User: The target is the bacterial outer membrane protein P6.

Target sequence: MSERYGPTLAVQPSRPSAYILYFETGGNVLTAESTVALKALRTEIAERPASEVLVIGHTDRVGSVDGNDKLSLKRAELIRGVLIESGVDAGKLETIGRGERDPLVPTADEVDEPRNRRVEINVR

Starting binder: SSLLDRIRDLIRQMSGPDAPFAAANFRVFLRMIAEVDDEAQKRKEMEQFYGTMKVLLEEERNQ

Backbone model:
């Protein structure tokens, strides 16, 4: 028999979680698998009222640097928008775009790389 | 019917707990696509989104 108090411990922040969501070529449409993952992530965020969420957009190296800066931010904004429309408080969310400068898989310039067409989501 | 109408009809078939998420996703998609000037790119993205929503509907049915 435990000698501890019966009441539950105070709510603690969850361990940081990292998620990666992938996009179809040349646009702002998530793959189907990533859409299902985003649904699950929305539920997790809703169950963690103290959480903070950072959304980081990325591209591969196809196209211009300036174009990819804009595309990466739009990808992050898409994720933010879906979360807000799904009931997540906007105050919990931050977005940044990194263009092609932080590849998951390093490539030469102009190499199509699906693993770099992504959003990283950090839930703290 | 238009491709957008077909997407809308897919989302209306969702009746479970995931339906609000699909509707939210579609509202955001509409805002994003409105900023796309190239009609071929719009059609490409609508086709991609249609495929994604179809998977989401299949996931709902398998739960």

All structures and binding effects discussed here are computed, not measured.

The first round changes the binder's asparagine 25 to valine, threonine 52 to valine and glutamate 60 to alanine. What happens?

Model: Binder Asn25 grazes target Thr35 and Val82, while binder Glu60 has no steady partner. Binder Thr52 hydrogen-bonds to the target's Leu30 backbone and touches its Ala32 and Thr35. Predicted affinity rises, making this variant the reference, the best design so far and the base for further substitutions. Val25 rests against target Val82, and Val52 against target Glu24, Thr31 and Ala32. Nonpolar packing may outweigh the lost hydrogen bond.

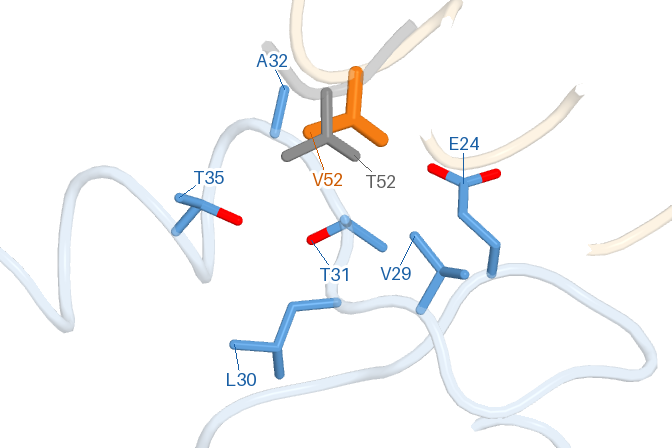
Threonine 52 to valine near target Leu30 and Ala32, with the old side chain gray, the new one orange and target residues blue. Only one of the repeated predictions is pictured each time, with dashes for its possible hydrogen bonds; a bond that most other predictions lack is treated as absent in the text.

User: What about phenylalanine 21 to methionine, phenylalanine 49 to tyrosine and leucine 56 to tryptophan?

Model: Phe21 lies against target Thr35, Leu38, Lys39 and Val82, Phe49 against target Val29, and Leu56 against target Thr35. The round is predicted to be neutral, so the reference stays. Met21 meets target Leu38 and Arg42, and the other two keep their partners, suggesting that these sites accept other largely hydrophobic side chains.

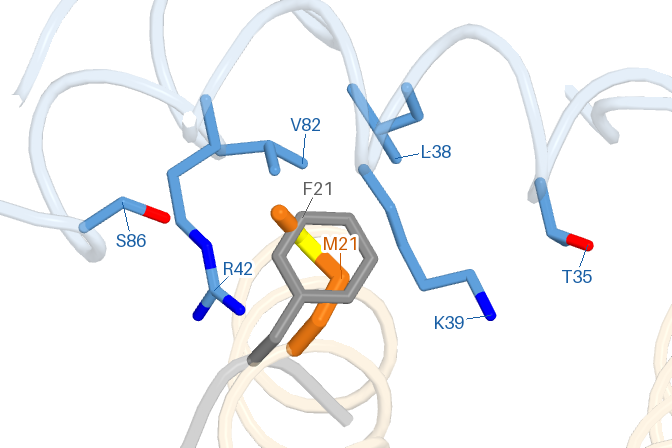
Phenylalanine 21 to methionine near target Leu38 and Arg42.

User: And methionine 32 to aspartate, lysine 44 to arginine and glutamate 59 to aspartate?

Model: On the target, Met32 touches Lys74 and Leu78, Lys44 touches Gly26, and Glu59 brushes Val36. A predicted gain makes this the new reference. Asp32 and Asp59 form salt bridges with target Lys74 and Lys39 respectively, while Arg44 has no steady contact. Pairing acids with both lysines is the likely benefit.

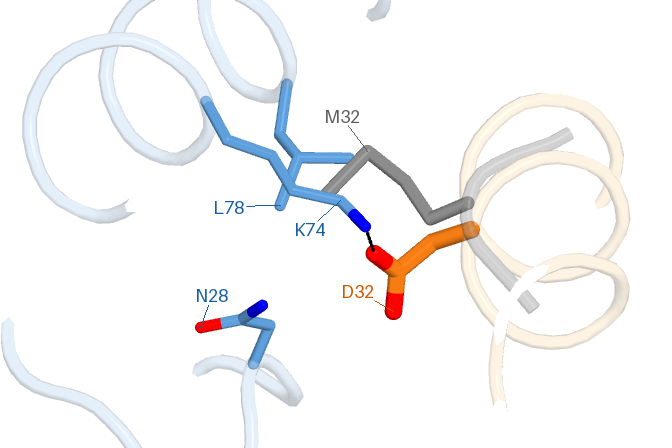
Methionine 32 to aspartate near target Lys74 and Leu78.

User: Glutamate 35 to asparagine, glutamate 45 to tyrosine and phenylalanine 49 to leucine?

Model: Glu35 pairs with target Lys74, and the other two touch target Val29. Predicted affinity holds level, leaving the reference in place. Tyr45 hydrogen-bonds to the target's Gly26 backbone, perhaps offsetting the lost salt bridge and Leu49's fainter contact.

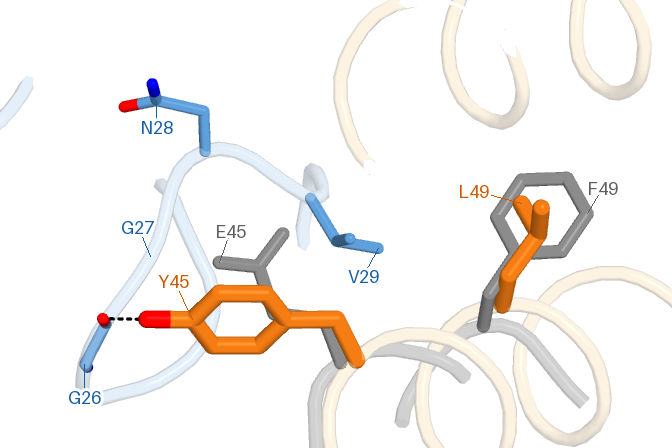
Glutamate 45 to tyrosine and phenylalanine 49 to leucine near target Gly26 and Val29.

User: How do phenylalanine 21 to tyrosine, alanine 24 to asparagine and glutamine 41 to asparagine fare?

Model: Phe21 contacts target Leu38, Lys39 and Val82, Ala24 sits against target Glu85 and Ser86, and Gln41 skims target Gly26. The predicted loss is large, with no reliable binding geometry. Added bulk and polarity at 21 and 24 may fit poorly against the target's helices.

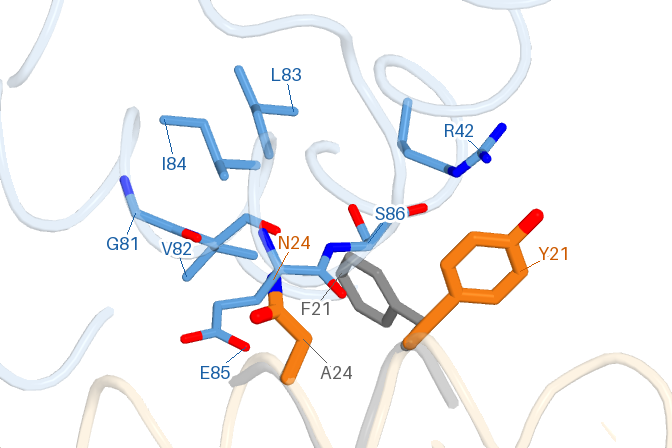
Phenylalanine 21 to tyrosine and alanine 24 to asparagine, overlaid on the reference pose near target Val82 and Glu85.

User: Phenylalanine 29 to leucine, valine 55 to glutamine and aspartate 59 to tyrosine?

Model: These touch target Val29, Ala32 and Val36 respectively, and Asp59 also pairs with target Lys39. Predicted affinity falls sharply. Leu29 shifts to target Leu30, Leu78 and Val82, Gln55 keeps its partner, and Tyr59 loses steady contact. The missing salt bridge may contribute.

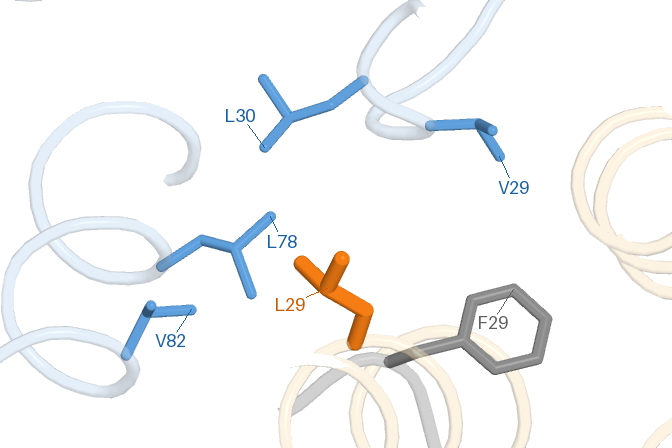
Phenylalanine 29 to leucine near target Val29 and Leu78.

User: What follows from proline 20 to isoleucine, glutamate 45 to leucine and phenylalanine 49 to leucine?

Model: Pro20 has no steady partner, while Glu45 and Phe49 touch target Val29. The set is predicted to be beneficial and becomes the reference. Ile20 reaches target Ser86, whereas both leucines only graze the target's loop. The new contact, or a steadier helix without proline, could explain the gain, though neither is isolated.

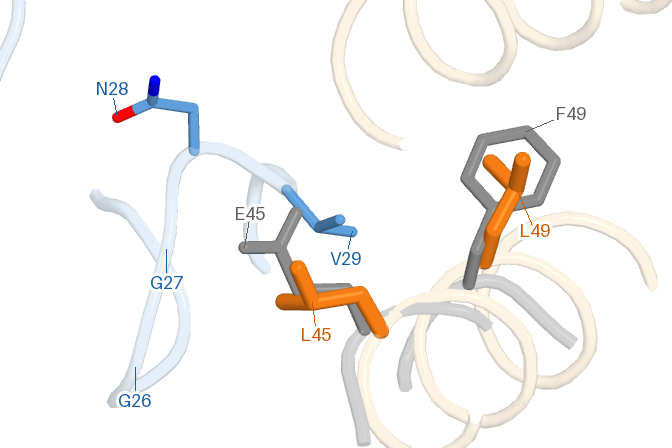
Glutamate 45 to leucine and phenylalanine 49 to leucine near target Gly27 and Val29.

User: Alanine 24 to methionine, valine 25 to arginine and glutamate 35 to methionine?

Model: Ala24 nestles against target Val82, Glu85 and Ser86, Val25 touches target Thr35, and Glu35 pairs with target Lys74. This is predicted to be strongly deleterious, and no dependable complex emerges. Long side chains at 24 and 25 probably crowd the interface.

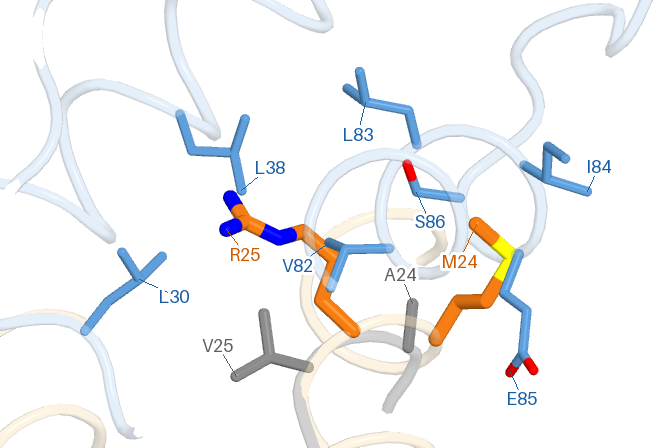
Valine 25 to arginine and alanine 24 to methionine, overlaid on the reference pose near target Leu38 and Val82.

User: And arginine 27 to aspartate, phenylalanine 29 to tyrosine and glutamine 41 to leucine?

Model: Arg27 pairs with target Glu85, and Gln41 hydrogen-bonds to the target's Gly26 backbone. Phe29 spans target Asn28, Val29, Leu30, Leu78 and Val82. Predicted affinity is about the same, and the reference stands. Asp27 puts like charge beside target Glu85 and Leu41 loses the hydrogen bond, but a new one from Tyr29 to the target's Leu30 backbone may compensate.

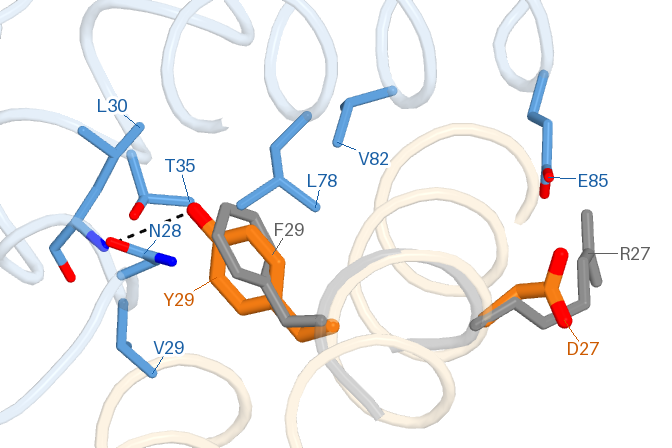
Phenylalanine 29 to tyrosine and arginine 27 to aspartate near target Leu30 and Glu85.

User: Phenylalanine 21 to tyrosine, alanine 24 to leucine and isoleucine 33 to methionine?

Model: Phe21 now contacts target Thr35, Leu38, Lys39, Arg42 and Val82. Ala24 adjoins target Val82, Glu85 and Ser86, and Ile33 touches target Val29. A large predicted loss follows. Tyr21 gains backbone hydrogen bonds but leaves target Val82, Leu24 leaves target Ser86, and Met33 loses contact. Binder Ile20 and Val28 also shed contacts, suggesting that extra bulk wedges the helices apart.

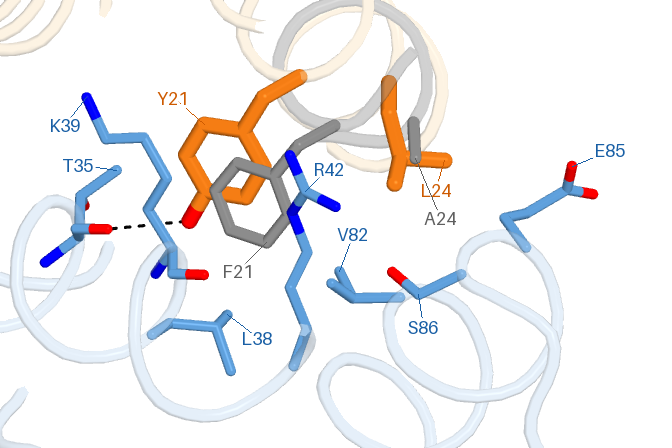
Phenylalanine 21 to tyrosine and alanine 24 to leucine near target Lys39 and Val82.

User: What about arginine 31 to glutamate, glutamate 35 to arginine and leucine 56 to alanine?

Model: Arg31 and Glu35 form salt bridges with target Glu85 and Lys74 respectively, and Leu56 touches target Thr35. Predicted affinity falls steeply, leaving the binder's placement uncertain. Both charge reversals likely turn attraction into repulsion.

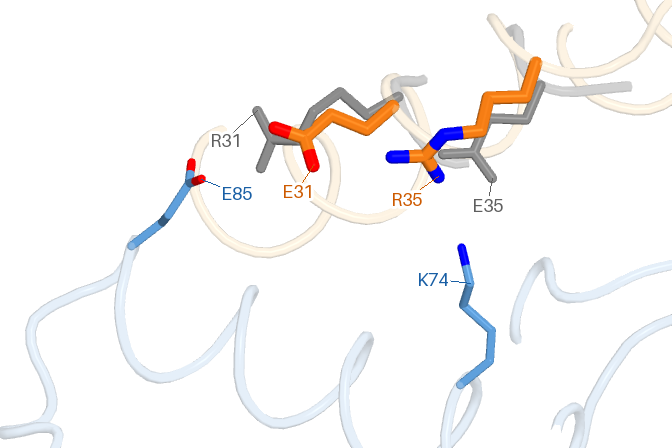
Arginine 31 to glutamate and glutamate 35 to arginine, overlaid on the reference pose near target Lys74 and Glu85.

User: Alanine 24 to arginine, valine 25 to alanine and glutamine 48 to phenylalanine?

Model: Ala24 faces the target's Val82 helix and Val25 its Thr35. Gln48 touches target Glu24 and Val29 and hydrogen-bonds to the Thr25 backbone. The round is predicted to be highly deleterious, without a trustworthy pose. Arginine may be too large at 24, and phenylalanine cannot supply that hydrogen bond.

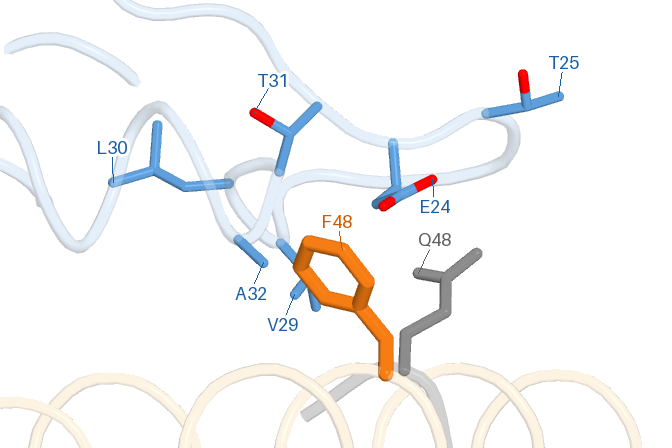
Glutamine 48 to phenylalanine, overlaid on the reference pose near target Glu24 and Thr25.

User: How about phenylalanine 21 to isoleucine, glutamine 41 to glutamate and leucine 45 to isoleucine?

Model: Phe21 covers the patch around target Leu38, Gln41 bonds to target Gly26, and Leu45 skims that loop. The predicted effect is neutral, so nothing carries forward. Ile21 retains target Thr35, Leu38 and Lys39, which apparently suffices. Ile45 meets target Asn28, which Glu41 only brushes.

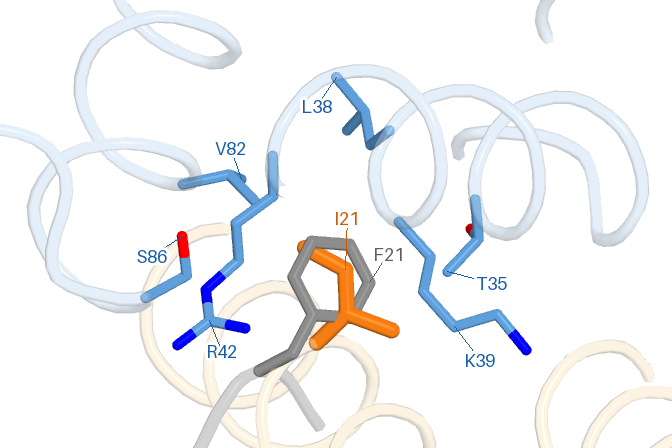
Phenylalanine 21 to isoleucine near target Thr35, Leu38 and Lys39.

User: Isoleucine 20 to leucine, phenylalanine 21 to leucine and arginine 27 to lysine?

Model: Their target partners are Ser86, the Leu38 patch and Glu85 respectively. Predicted affinity falls. Leu20 and Lys27 keep those partners, but Leu21 holds only target Leu38 and Lys39, and binder Arg31 loses its salt bridge. Since methionine and isoleucine at 21 appear in neutral rounds, losing the ring alone seems an insufficient explanation.

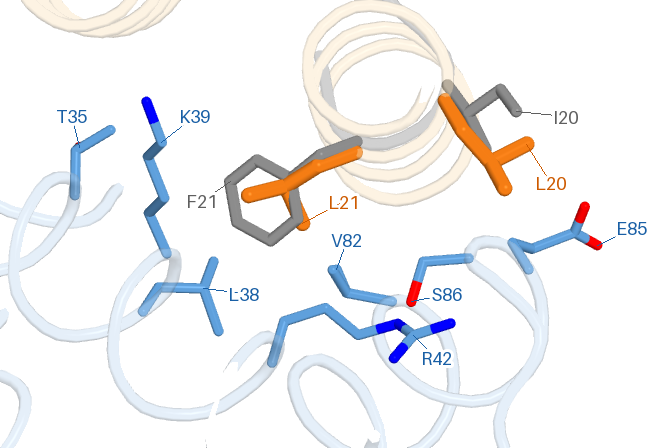
Phenylalanine 21 to leucine and isoleucine 20 to leucine near target Leu38 and Ser86.

User: And alanine 24 to leucine, phenylalanine 29 to serine and glutamine 41 to histidine?

Model: Ala24 faces the target's Val82 helix, Phe29 spans that helix and the target's loop, and Gln41 bonds to target Gly26. The result is a predicted loss. His41 keeps the bond, but Ser29 scarcely reaches the target and Leu24 again leaves target Ser86. Lost hydrophobic packing and crowding are both plausible causes.

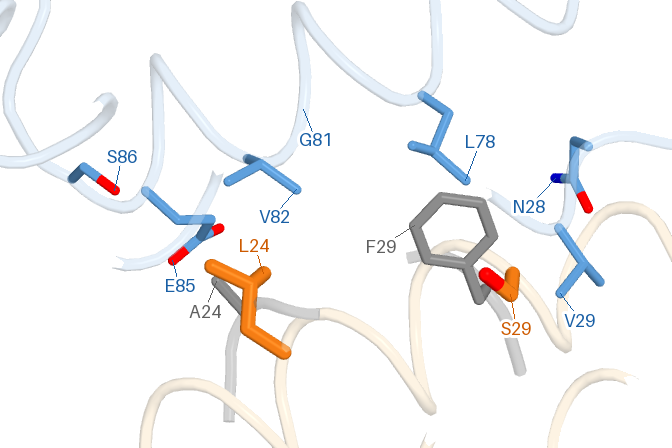
Phenylalanine 29 to serine and alanine 24 to leucine near target Leu78 and Val82.

User: Aspartate 18 to proline, aspartate 59 to asparagine and glutamine 63 to asparagine?

Model: Both aspartates pair with target Lys39, which Gln63 grazes. Predicted affinity falls a long way, and the binder cannot be placed reliably. Removing both acidic partners of that lysine is the likely cause, though proline may also disturb the backbone.

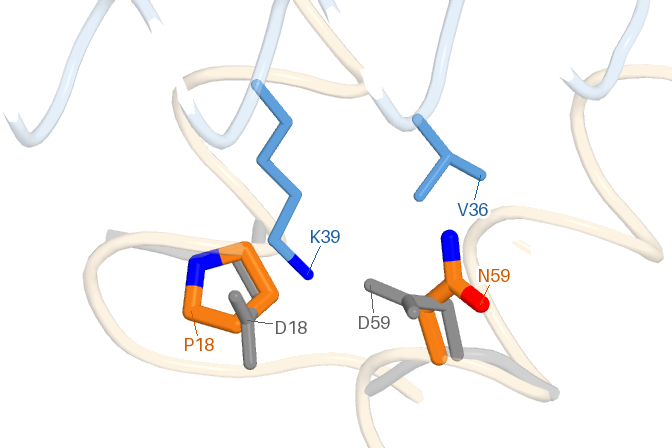
Aspartate 59 to asparagine and aspartate 18 to proline, overlaid on the reference pose near target Val36 and Lys39.

User: What of phenylalanine 21 to lysine, valine 28 to threonine and aspartate 32 to threonine?

Model: Phe21 covers the target's Leu38 patch, and Val28 touches target Leu78, Gly81, Val82 and Glu85. Asp32 bonds to target Asn28 and pairs with its Lys74. The predicted loss is severe, with no convincing pose. Target Lys39 and Arg42 may repel Lys21, while the threonines add polarity to a nonpolar contact and remove a paired charge.

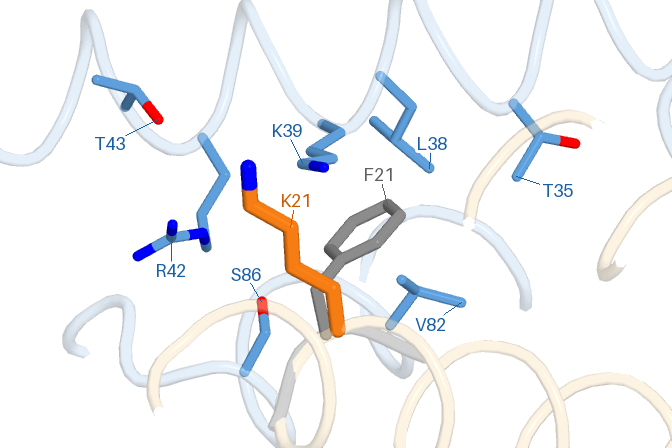
Phenylalanine 21 to lysine, overlaid on the reference pose near target Lys39 and Arg42.

User: Arginine 31 to threonine, aspartate 59 to tyrosine and alanine 60 to glycine?

Model: Arg31 pairs with target Glu85 and Asp59 with target Lys39, which Ala60 brushes. This is predicted to be deleterious. Tyr59 still touches target Val36, but both salt bridges disappear, probably accounting for the loss. Glycine may also loosen the helix.

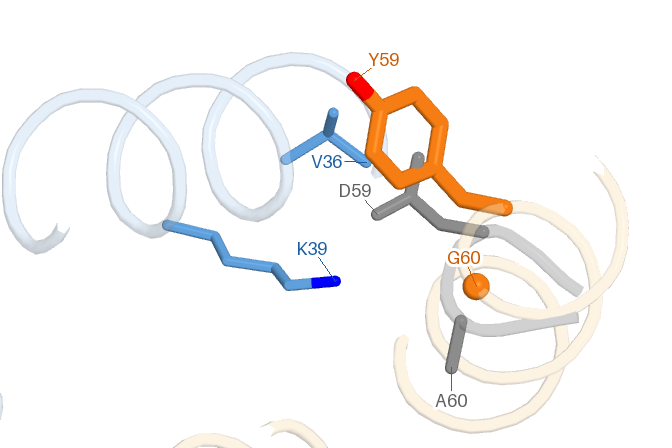
Aspartate 59 to tyrosine and alanine 60 to glycine near target Val36 and Lys39.

User: Aspartate 18 to glutamine, phenylalanine 21 to proline and leucine 56 to glutamine?

Model: On the target, these engage Lys39, the Leu38 patch and Thr35 respectively. Predicted affinity falls heavily, and no credible complex results. Proline likely distorts the binder's helix, compounding the removal of a charge and hydrophobic surface.

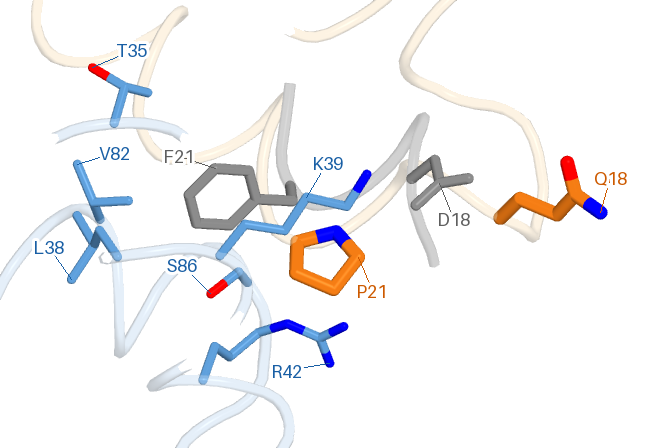
Phenylalanine 21 to proline and aspartate 18 to glutamine, overlaid on the reference pose near target Leu38 and Lys39.

User: Which design is best overall, and what does this target want?

Model: The best combines the substitutions of the first, third and seventh rounds, with a large predicted gain over the start and a confidently modelled interface.

Its sequence: SSLLDRIRDLIRQMSGPDAIFAAAVFRVFLRDIAEVDDEAQKRRLMEQLYGVMKVLLEDARNQ

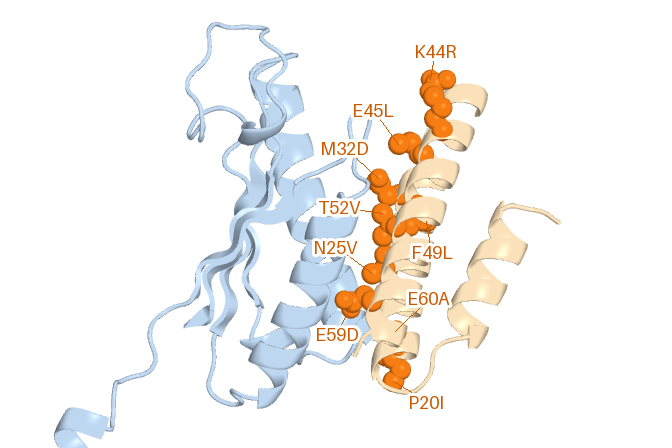
The final complex, with the target pale blue, the binder pale orange and side chains that differ from the start as orange spheres.

Because substitutions come in groups, preferences at single positions are inferences. The predictions favor a hydrophobic face on the binder's second helix. That means phenylalanine at 21 against target Leu38, with methionine or isoleucine apparently tolerated, small Ala24 and Val28 against the target's Val82 helix, compact Val25, and an aromatic ring at 29 reaching the target's loop. Binder Ile20, Gln48, Val52 and Leu56 extend the contact.

Around that core, they favor complementary charges: binder Asp18 and Asp59 for target Lys39, binder Asp32 for target Lys74, and binder Arg31 for target Glu85. The salt bridges from binder Arg27 and Glu35 look more dispensable. They disfavor enlarging binder position 24, putting tyrosine, lysine or proline at 21, and giving up the native charge at 31 or 59, each of which appears only in rounds with a predicted loss.